# Varying a minibinder against a bacterial anti-sigma factor antagonist

A phenylalanine, the only aromatic residue on the helices of the binding site, marks the surface of the bacterial anti-sigma factor antagonist that served as the target here. Leucines and isoleucines join it in a hydrophobic patch, alongside serines, an arginine and a lysine.

Target sequence: MQIERQSIGTVVVLSPKGRLDGTSCPAFEAEVLAALDSSAGRLAVDLAGLDYISSAGLRVLLIAAKRSKASGGKVVLSGMRPEIREVFDISGFSAIFQILPGRDEAIAAFA

Starting minibinder, 72 residues: MKEYVDKVLAALRKRGYSKDLIRKVEDIAEEFEGKSESYMTALQIKLFELFAAEGEPVLVVDKKGKVYTIPQ

Predicted starting complex, target first:
Amino acid sequence: MQIERQSIGTVVVLSPKGRLDGTSCPAFEAEVLAALDSSAGRLAVDLAGLDYISSAGLRVLLIAAKRSKASGGKVVLSGMRPEIREVFDISGFSAIFQILPGRDEAIAAFA
Amino acid sequence: MKEYVDKVLAALRKRGYSKDLIRKVEDIAEEFEGKSESYMTALQIKLFELFAAEGEPVLVVDKKGKVYTIPQ
Repeated sequence: MQIERQSIGTVVVLSPKGRLDGTSCPAFEAEVLAALDSSAGRLAVDLAGLDYISSAGLRVLLIAAKRSKASGGKVVLSGMRPEIREVFDISGFSAIFQILPGRDEAIAAFA
Repeated sequence: MKEYVDKVLAALRKRGYSKDLIRKVEDIAEEFEGKSESYMTALQIKLFELFAAEGEPVLVVDKKGKVYTIPQ
């Protein structure tokens, strides 16, 4: 699994590609925690390249949300494919996150 | 919210989940007894965390009562 990282102003953007499952989630969690630390909790996650998310992947995002809030920041999600959005909707996770159509909108949400 | 938890419990019993897990779900439901529907997200998150801690596939129910599992 590839995880692209970009810093834009005070925001870190992470862009995981492929699948967030039990094999890939440890690496994703490490990147998320590092990004939150370096950005004071201002994290955007671009999910456009994601075609699968397991409960482990959802747990990482929940950790990120709790951690970013404690730092005074937030986690914004973008680019969810319909099958990914359905997982968030049925699990109740959609109510936790600001979910935006694309990466540019997600970055703008920190303005 | 009681309707949602009742559907979750029924699905757990039908699928043969352990009595210990079922009791923990019942305990969480008791924590939320009498709370408004604005607490639904908090309830769902707490159930999610329980399933994850137990190493079980996360069981969720949609608005139509359909049961889904989210594997680890």

All structures, and all verdicts of stronger, weaker or unchanged binding, were computational predictions rather than measurements.

In the computed starting complex, the binder's third helix laid Thr41, Ile45, Phe48 and Glu49 against the target, around its Leu62 and Phe93. The binder's strands contributed Val60, Tyr68 and Ile70, and its tail hydrogen-bonded to target Ser55. Each step mutated the parent sequence, meaning the best predicted binder so far, and was judged against it.

## 1. Gln72 to Pro

Gln72, the binder's last residue, only grazed target Gly22, Ser54, Ser55 and Ala56. The calculation favored proline, which entered the parent sequence. Pro72 made a backbone hydrogen bond to target Ser54. Proline restricts backbone rotation, so it may have steadied the tail near that serine.

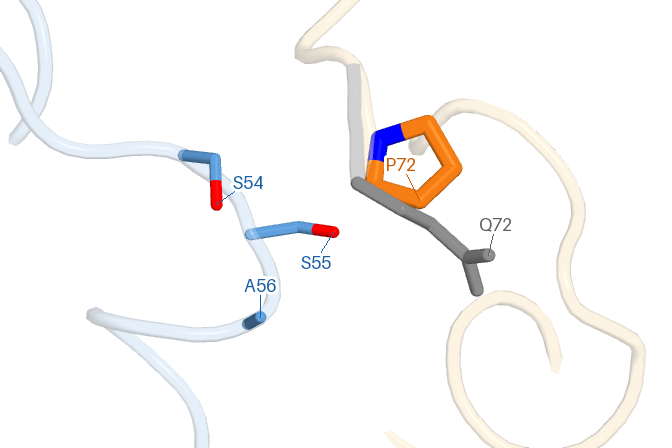
Gln72 to Pro, with the old side chain in gray, the new one in orange, and target Ser54, Ser55 and Ala56 in blue. These views use one predicted model apiece and draw its polar contacts as dashes; the text counts only contacts that most of the models share.

## 2. Ile45 to Trp

In the third helix, Ile45 rested against target Leu62, Phe93 and Ile96. Tryptophan gave a far poorer predicted binder and was dropped. The variant could not be placed reliably on the target, perhaps because the broad indole ring was too large for the space that isoleucine had filled.

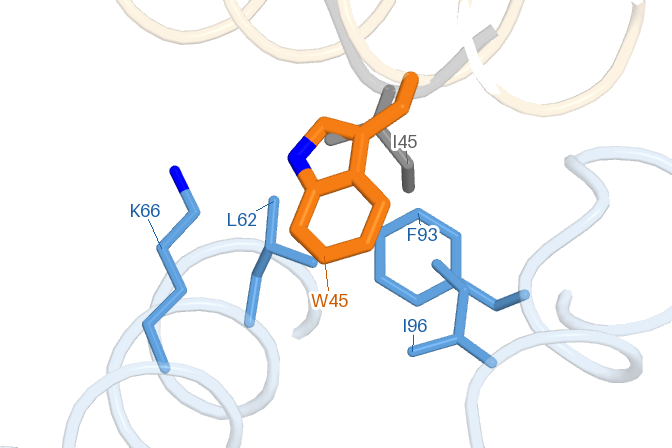
Ile45 to Trp, with target Leu62, Lys66, Phe93 and Ile96.

## 3. Phe48 to Ser and Pro72 to His

Phe48 reached from the third helix to target Ser55, Leu58, Arg59, Leu62 and Phe93, while Pro72 hydrogen-bonded to target Ser54. The pair was strongly disfavored by the calculation, and the parent sequence stood. No dependable model of the complex emerged. Serine would leave much of the hydrophobic patch uncovered, a plausible cause, but the effects of the two mutations could not be separated.

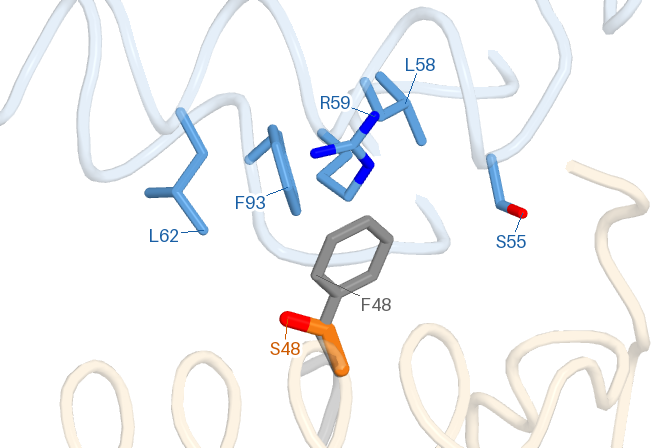
Phe48 to Ser, with the variant laid onto the parent's pose beside target Ser55, Leu58, Arg59, Leu62 and Phe93.

## 4. Phe48 to Trp

This step enlarged the aromatic ring that lay among target Leu58, Leu62 and Phe93. The result was a much poorer predicted binder, so phenylalanine stayed. How the variant would sit on the target was uncertain. Aromatic character alone seemed insufficient, and the size and shape of the ring probably mattered too.

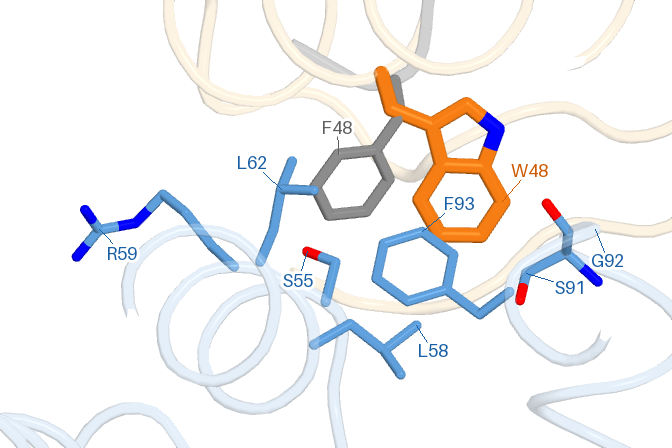
Phe48 to Trp, overlaid on the parent's pose, with target residues including Leu58, Arg59, Leu62 and Phe93.

## 5. Ala52 to Val

Ala52, a helical turn beyond binder Phe48, made only faint contact with target Arg59. Valine produced a better predicted binder and was carried forward. It settled against Arg59, although the tail's hydrogen bond from Pro72 to target Ser54 disappeared in this model. Arginine has a hydrocarbon stem beneath its charged tip, and valine's extra methyl groups may have covered part of it.

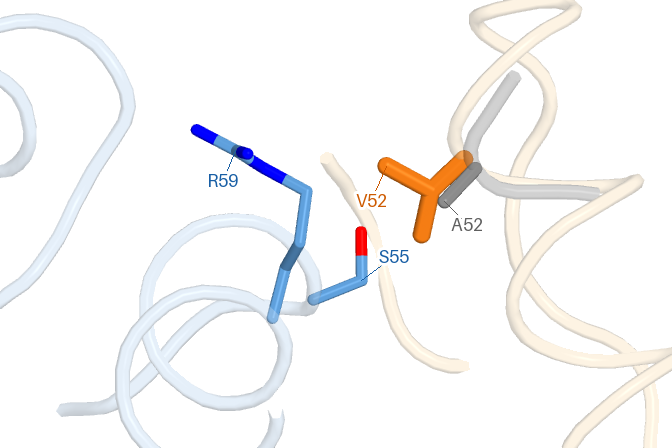
Ala52 to Val, beside target Ser55 and Arg59.

## 6. Glu49 to Met

Glu49, also in the third helix, leaned on target Leu62 and formed a salt bridge with target Lys66. Methionine was heavily disfavored by the calculation and was not kept. It touched target Arg59 and Leu62 but had no charge to pair with the lysine, and binder Ile70 lost contact with target Leu58. Nonpolar contact apparently could not replace the salt bridge.

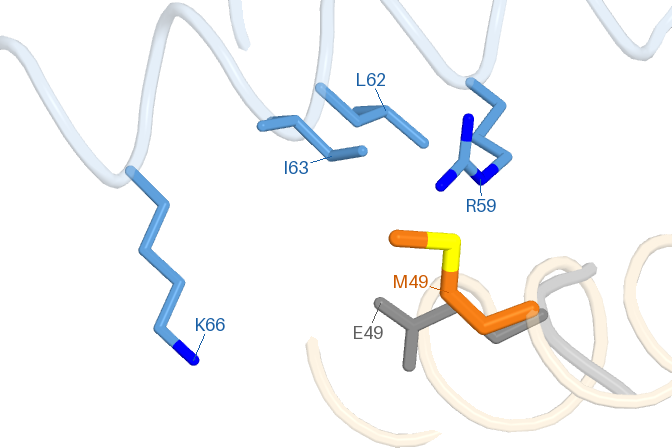
Glu49 to Met, with target Arg59, Leu62, Ile63 and Lys66.

## 7. Tyr68 to His

On the second strand, Tyr68 lay against target Ile90. Histidine was favored by the calculation and became part of the parent sequence. Its smaller ring met the same isoleucine, so the contacts did not explain the gain.

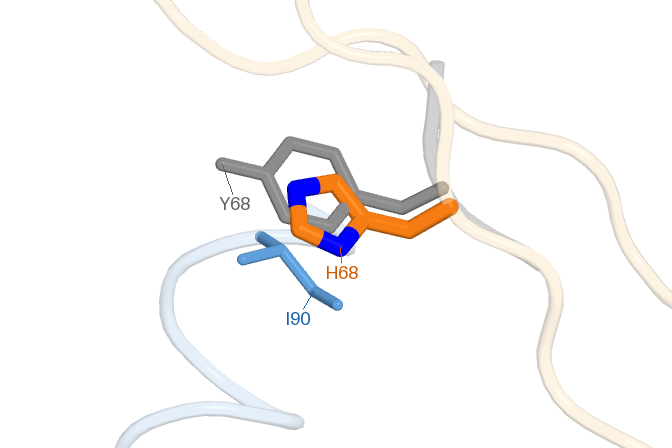
Tyr68 to His, next to target Ile90.

## 8. Glu30 to Arg

Glu30 sat in the second helix, with no lasting contact with the target. Reversing its charge left predicted binding about the same, and the parent sequence was retained. Arg30 found no partner on the target either, though binder Thr41 picked up contact with target Ala95. The charge was probably too remote to matter.

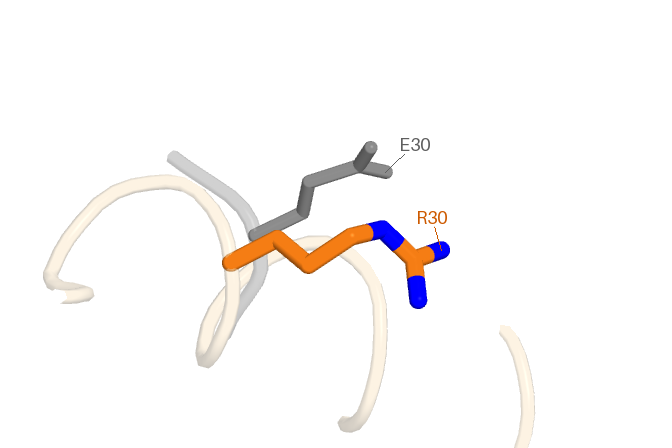
Glu30 to Arg, with no target residue close enough to draw.

## 9. Met1 to Pro and Glu37 to Asp

Neither Met1, at the start of the chain, nor Glu37, in the third helix, touched the target consistently. Together the mutations made a poorer predicted binder, and both were discarded. The new residues also stayed off the target, leaving no explanation in the contacts. Aspartate suits helices less well than glutamate does, but neither mutation was tested alone.

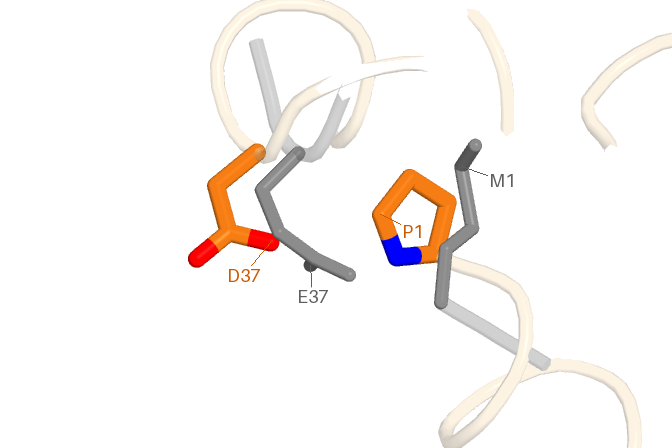
Met1 to Pro and Glu37 to Asp, with no target residue near enough to show.

## 10. Pro72 to Ile

In the current parent's model, the terminal Pro72 again had its backbone hydrogen bond to target Ser54. The calculation disfavored isoleucine, so proline remained. Ile72 merely brushed target Ser54 and Ser55. Binder Val60 and Asp62 gained contacts with target Ser91 and Ile90, respectively, but these seemingly did not offset a looser tail.

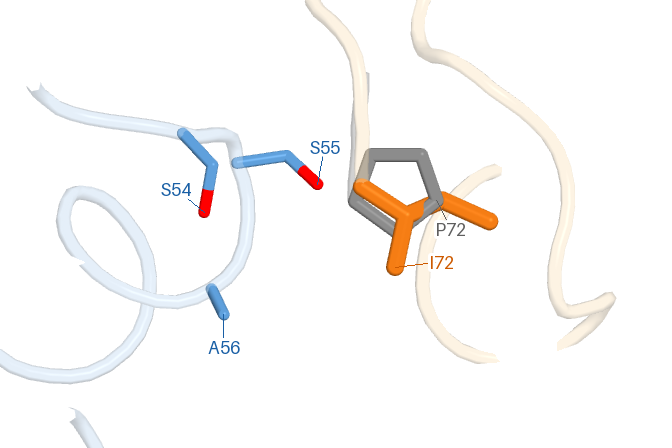
Pro72 to Ile, with target Ser54, Ser55 and Ala56.

## 11. Pro71 to Gln

Pro71, in the tail, used its backbone to hydrogen-bond with target Ser55. Glutamine was neither favored nor disfavored by the calculation, and it was not adopted. The same bonding persisted, presumably because it depended on main-chain atoms that both residues could supply.

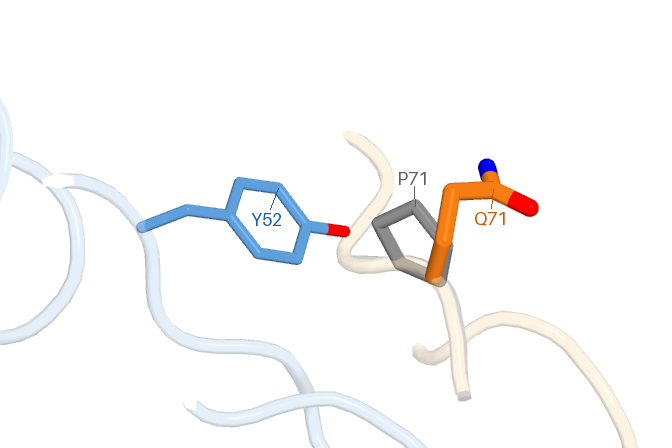
Pro71 to Gln, near target Tyr52.

## 12. Ala42 to Lys

Although it belonged to the third helix, Ala42 had no steady partner on the target. The lysine variant was a comparable predicted binder, which left the parent sequence unchanged. Lys42 did not engage the target, while binder Thr41 gained contact with target Ala95. Successive side chains point in different directions around a helix, and this one probably faced away from the interface.

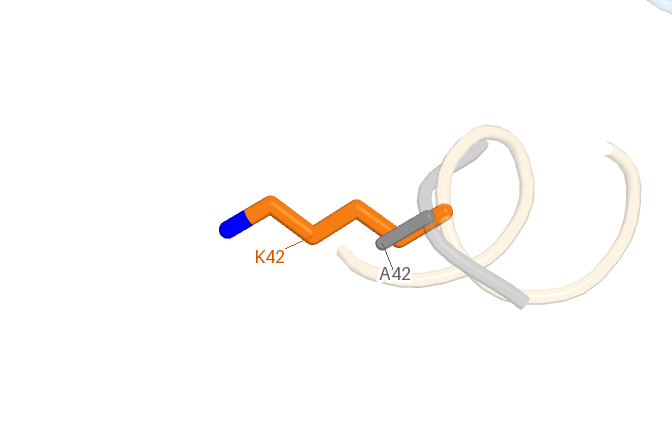
Ala42 to Lys, with no target residue within drawing range.

## 13. Phe48 to Ile

Here a branched aliphatic side chain replaced the ring spanning target Ser55, Leu58, Arg59, Leu62 and Phe93. The calculation disfavored it by a wide margin, and Phe48 was kept. Of those partners, Ile48 reached only Phe93. Binder Val52 and Val58 came against target Ser55, and Glu49 lost its contact with target Leu62. Isoleucine was hydrophobic but probably too short to cover the patch.

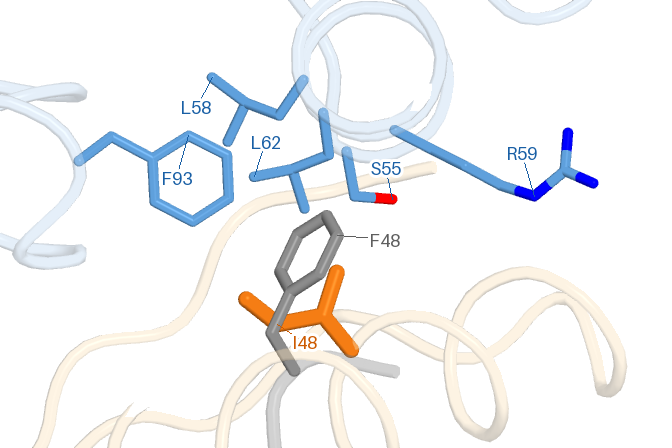
Phe48 to Ile, among target Ser55, Leu58, Arg59, Leu62 and Phe93.

## 14. Leu12 to Met and Pro71 to Asn

Leu12, in the first helix, had no regular contact with the target, whereas Pro71 hydrogen-bonded to target Ser55. The double mutant was a better predicted binder and became the parent sequence.

Met12 remained off the interface, and Asn71 retained only the backbone-to-backbone bond with Ser55. Binder Thr41, Ile45 and Val60 gained contacts with target Ala95, Phe93 and Ser91, respectively, while binder Ile70 drew away from target Ser54. A subtle reseating of the binder may have helped, but neither mutation could be credited alone.

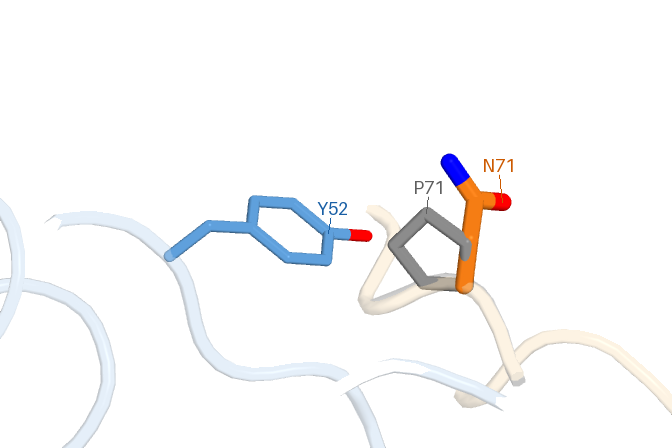
Pro71 to Asn, near target Tyr52.

## 15. Ile70 to Ala

From the second strand, Ile70 nestled against target Ser55, Leu58 and Val87. Trimming it to alanine gave a far poorer predicted binder, which was set aside. The modelling found no trustworthy bound arrangement. A lone methyl group probably left a gap where isoleucine had covered the target's leucine and valine.

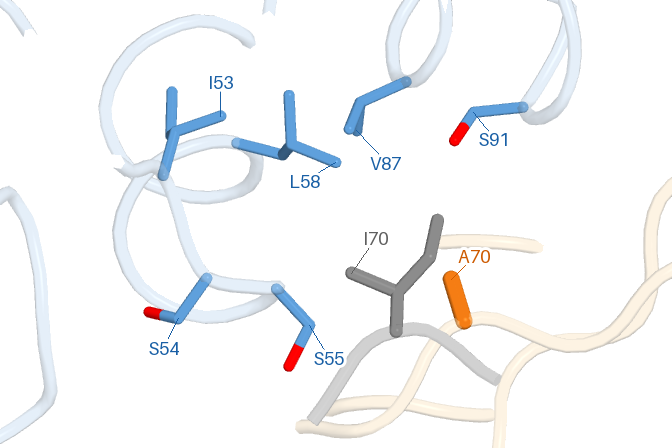
Ile70 to Ala, with target Ile53, Ser54, Ser55, Leu58, Val87 and Ser91.

## 16. Thr41 to Glu and Phe48 to Arg

Both positions lay in the third helix, Thr41 touching target Ala95 and Phe48 covering the patch around target Leu58, Leu62 and Phe93. The charged pair was strongly disfavored by the calculation and went no further. Its position on the target could not be established. Burying arginine's charge among nonpolar residues would probably be costly, although Glu41 may also have contributed.

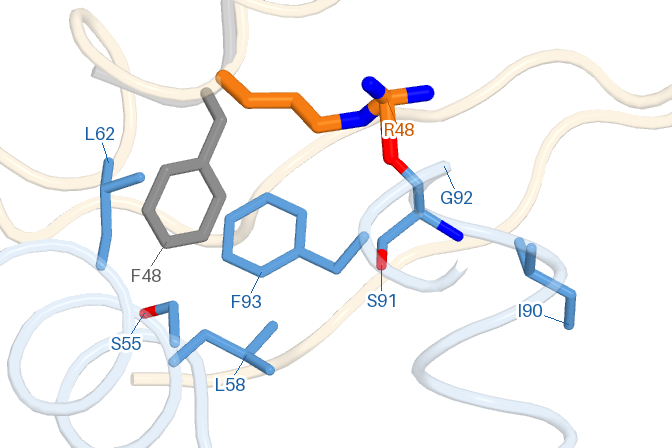
Phe48 to Arg, with target residues including Ser55, Leu58, Leu62, Ile90 and Phe93.

## 17. Phe48 to Leu

Leucine took the place of the ring that met target Ser55, Leu58, Arg59, Leu62 and Phe93. This variant was a much poorer predicted binder, and the parent sequence held.

Leu48 kept those partners except Ser55, but its neighbors rearranged. Binder Glu49 lost both its contact with target Leu62 and its salt bridge to target Lys66. Binder Thr41 switched from target Ala95 to Ile96, while binder Gln44 and Val52 met target Phe93 and Ser55, respectively. The flat phenyl ring may therefore have helped to position the whole helix.

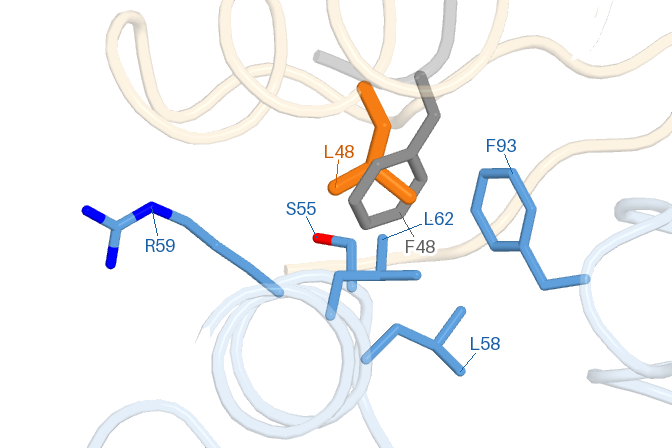
Phe48 to Leu, among target Ser55, Leu58, Arg59, Leu62 and Phe93.

## 18. Asp27 to Asn

Asp27, in the second helix, made no persistent contact with the target. The calculation was essentially indifferent to asparagine, and aspartate stayed. Asn27 likewise remained clear of the interface, suggesting that this charge mattered little.

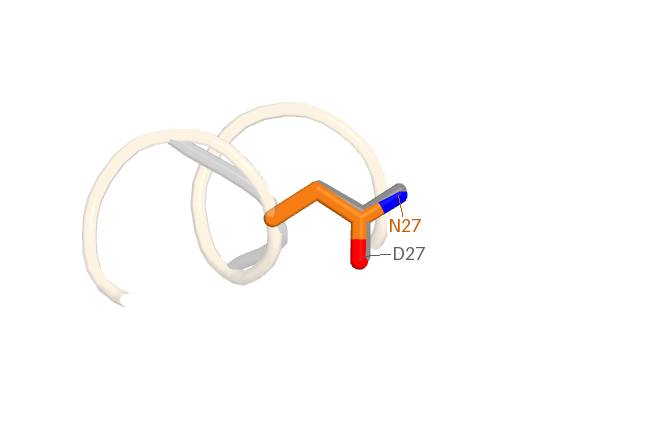
Asp27 to Asn, with no target residue close enough to appear.

## The best design and what the target wants

The best sequence of the series came from step 14: MKEYVDKVLAAMRKRGYSKDLIRKVEDIAEEFEGKSESYMTALQIKLFELFVAEGEPVLVVDKKGKVHTINP

It carried Leu12 to Met, Ala52 to Val, Tyr68 to His, Pro71 to Asn and Gln72 to Pro. It was a far better predicted binder than the start, and its interface was modelled with confidence.

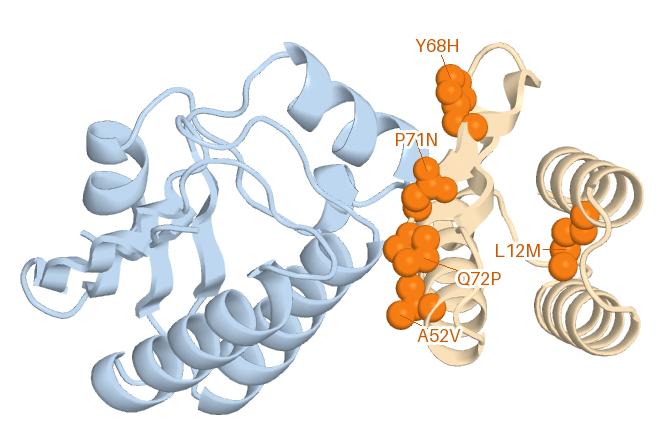
The final complex, with the target in pale blue, the binder in pale orange and the side chains that differ from the start as orange spheres.

The predictions favored a closely fitted hydrophobic center: binder Phe48 on target Leu58, Leu62 and Phe93, binder Ile45 on target Leu62, Phe93 and Ile96, and binder Ile70 on target Leu58 and Val87. Beside it, they favored glutamate at binder position 49, paired with target Lys66, and valine over alanine at 52, against target Arg59.

At the binder's edges, they preferred histidine to tyrosine at 68, which joined Val60 and Asp62 around target Ile90, and proline at 72. Position 71 bonded to target Ser55 through its backbone and accepted several side chains, with asparagine favored in combination with binder Met12. Single charge changes away from the interface, at 27, 30 and 42, made little predicted difference.

The predictions argued against enlarging binder Ile45 to tryptophan, shrinking Ile70 to alanine or trading Glu49 for methionine. Most consistently, they argued against replacing Phe48, where even tryptophan, isoleucine and leucine gave far poorer predicted binders.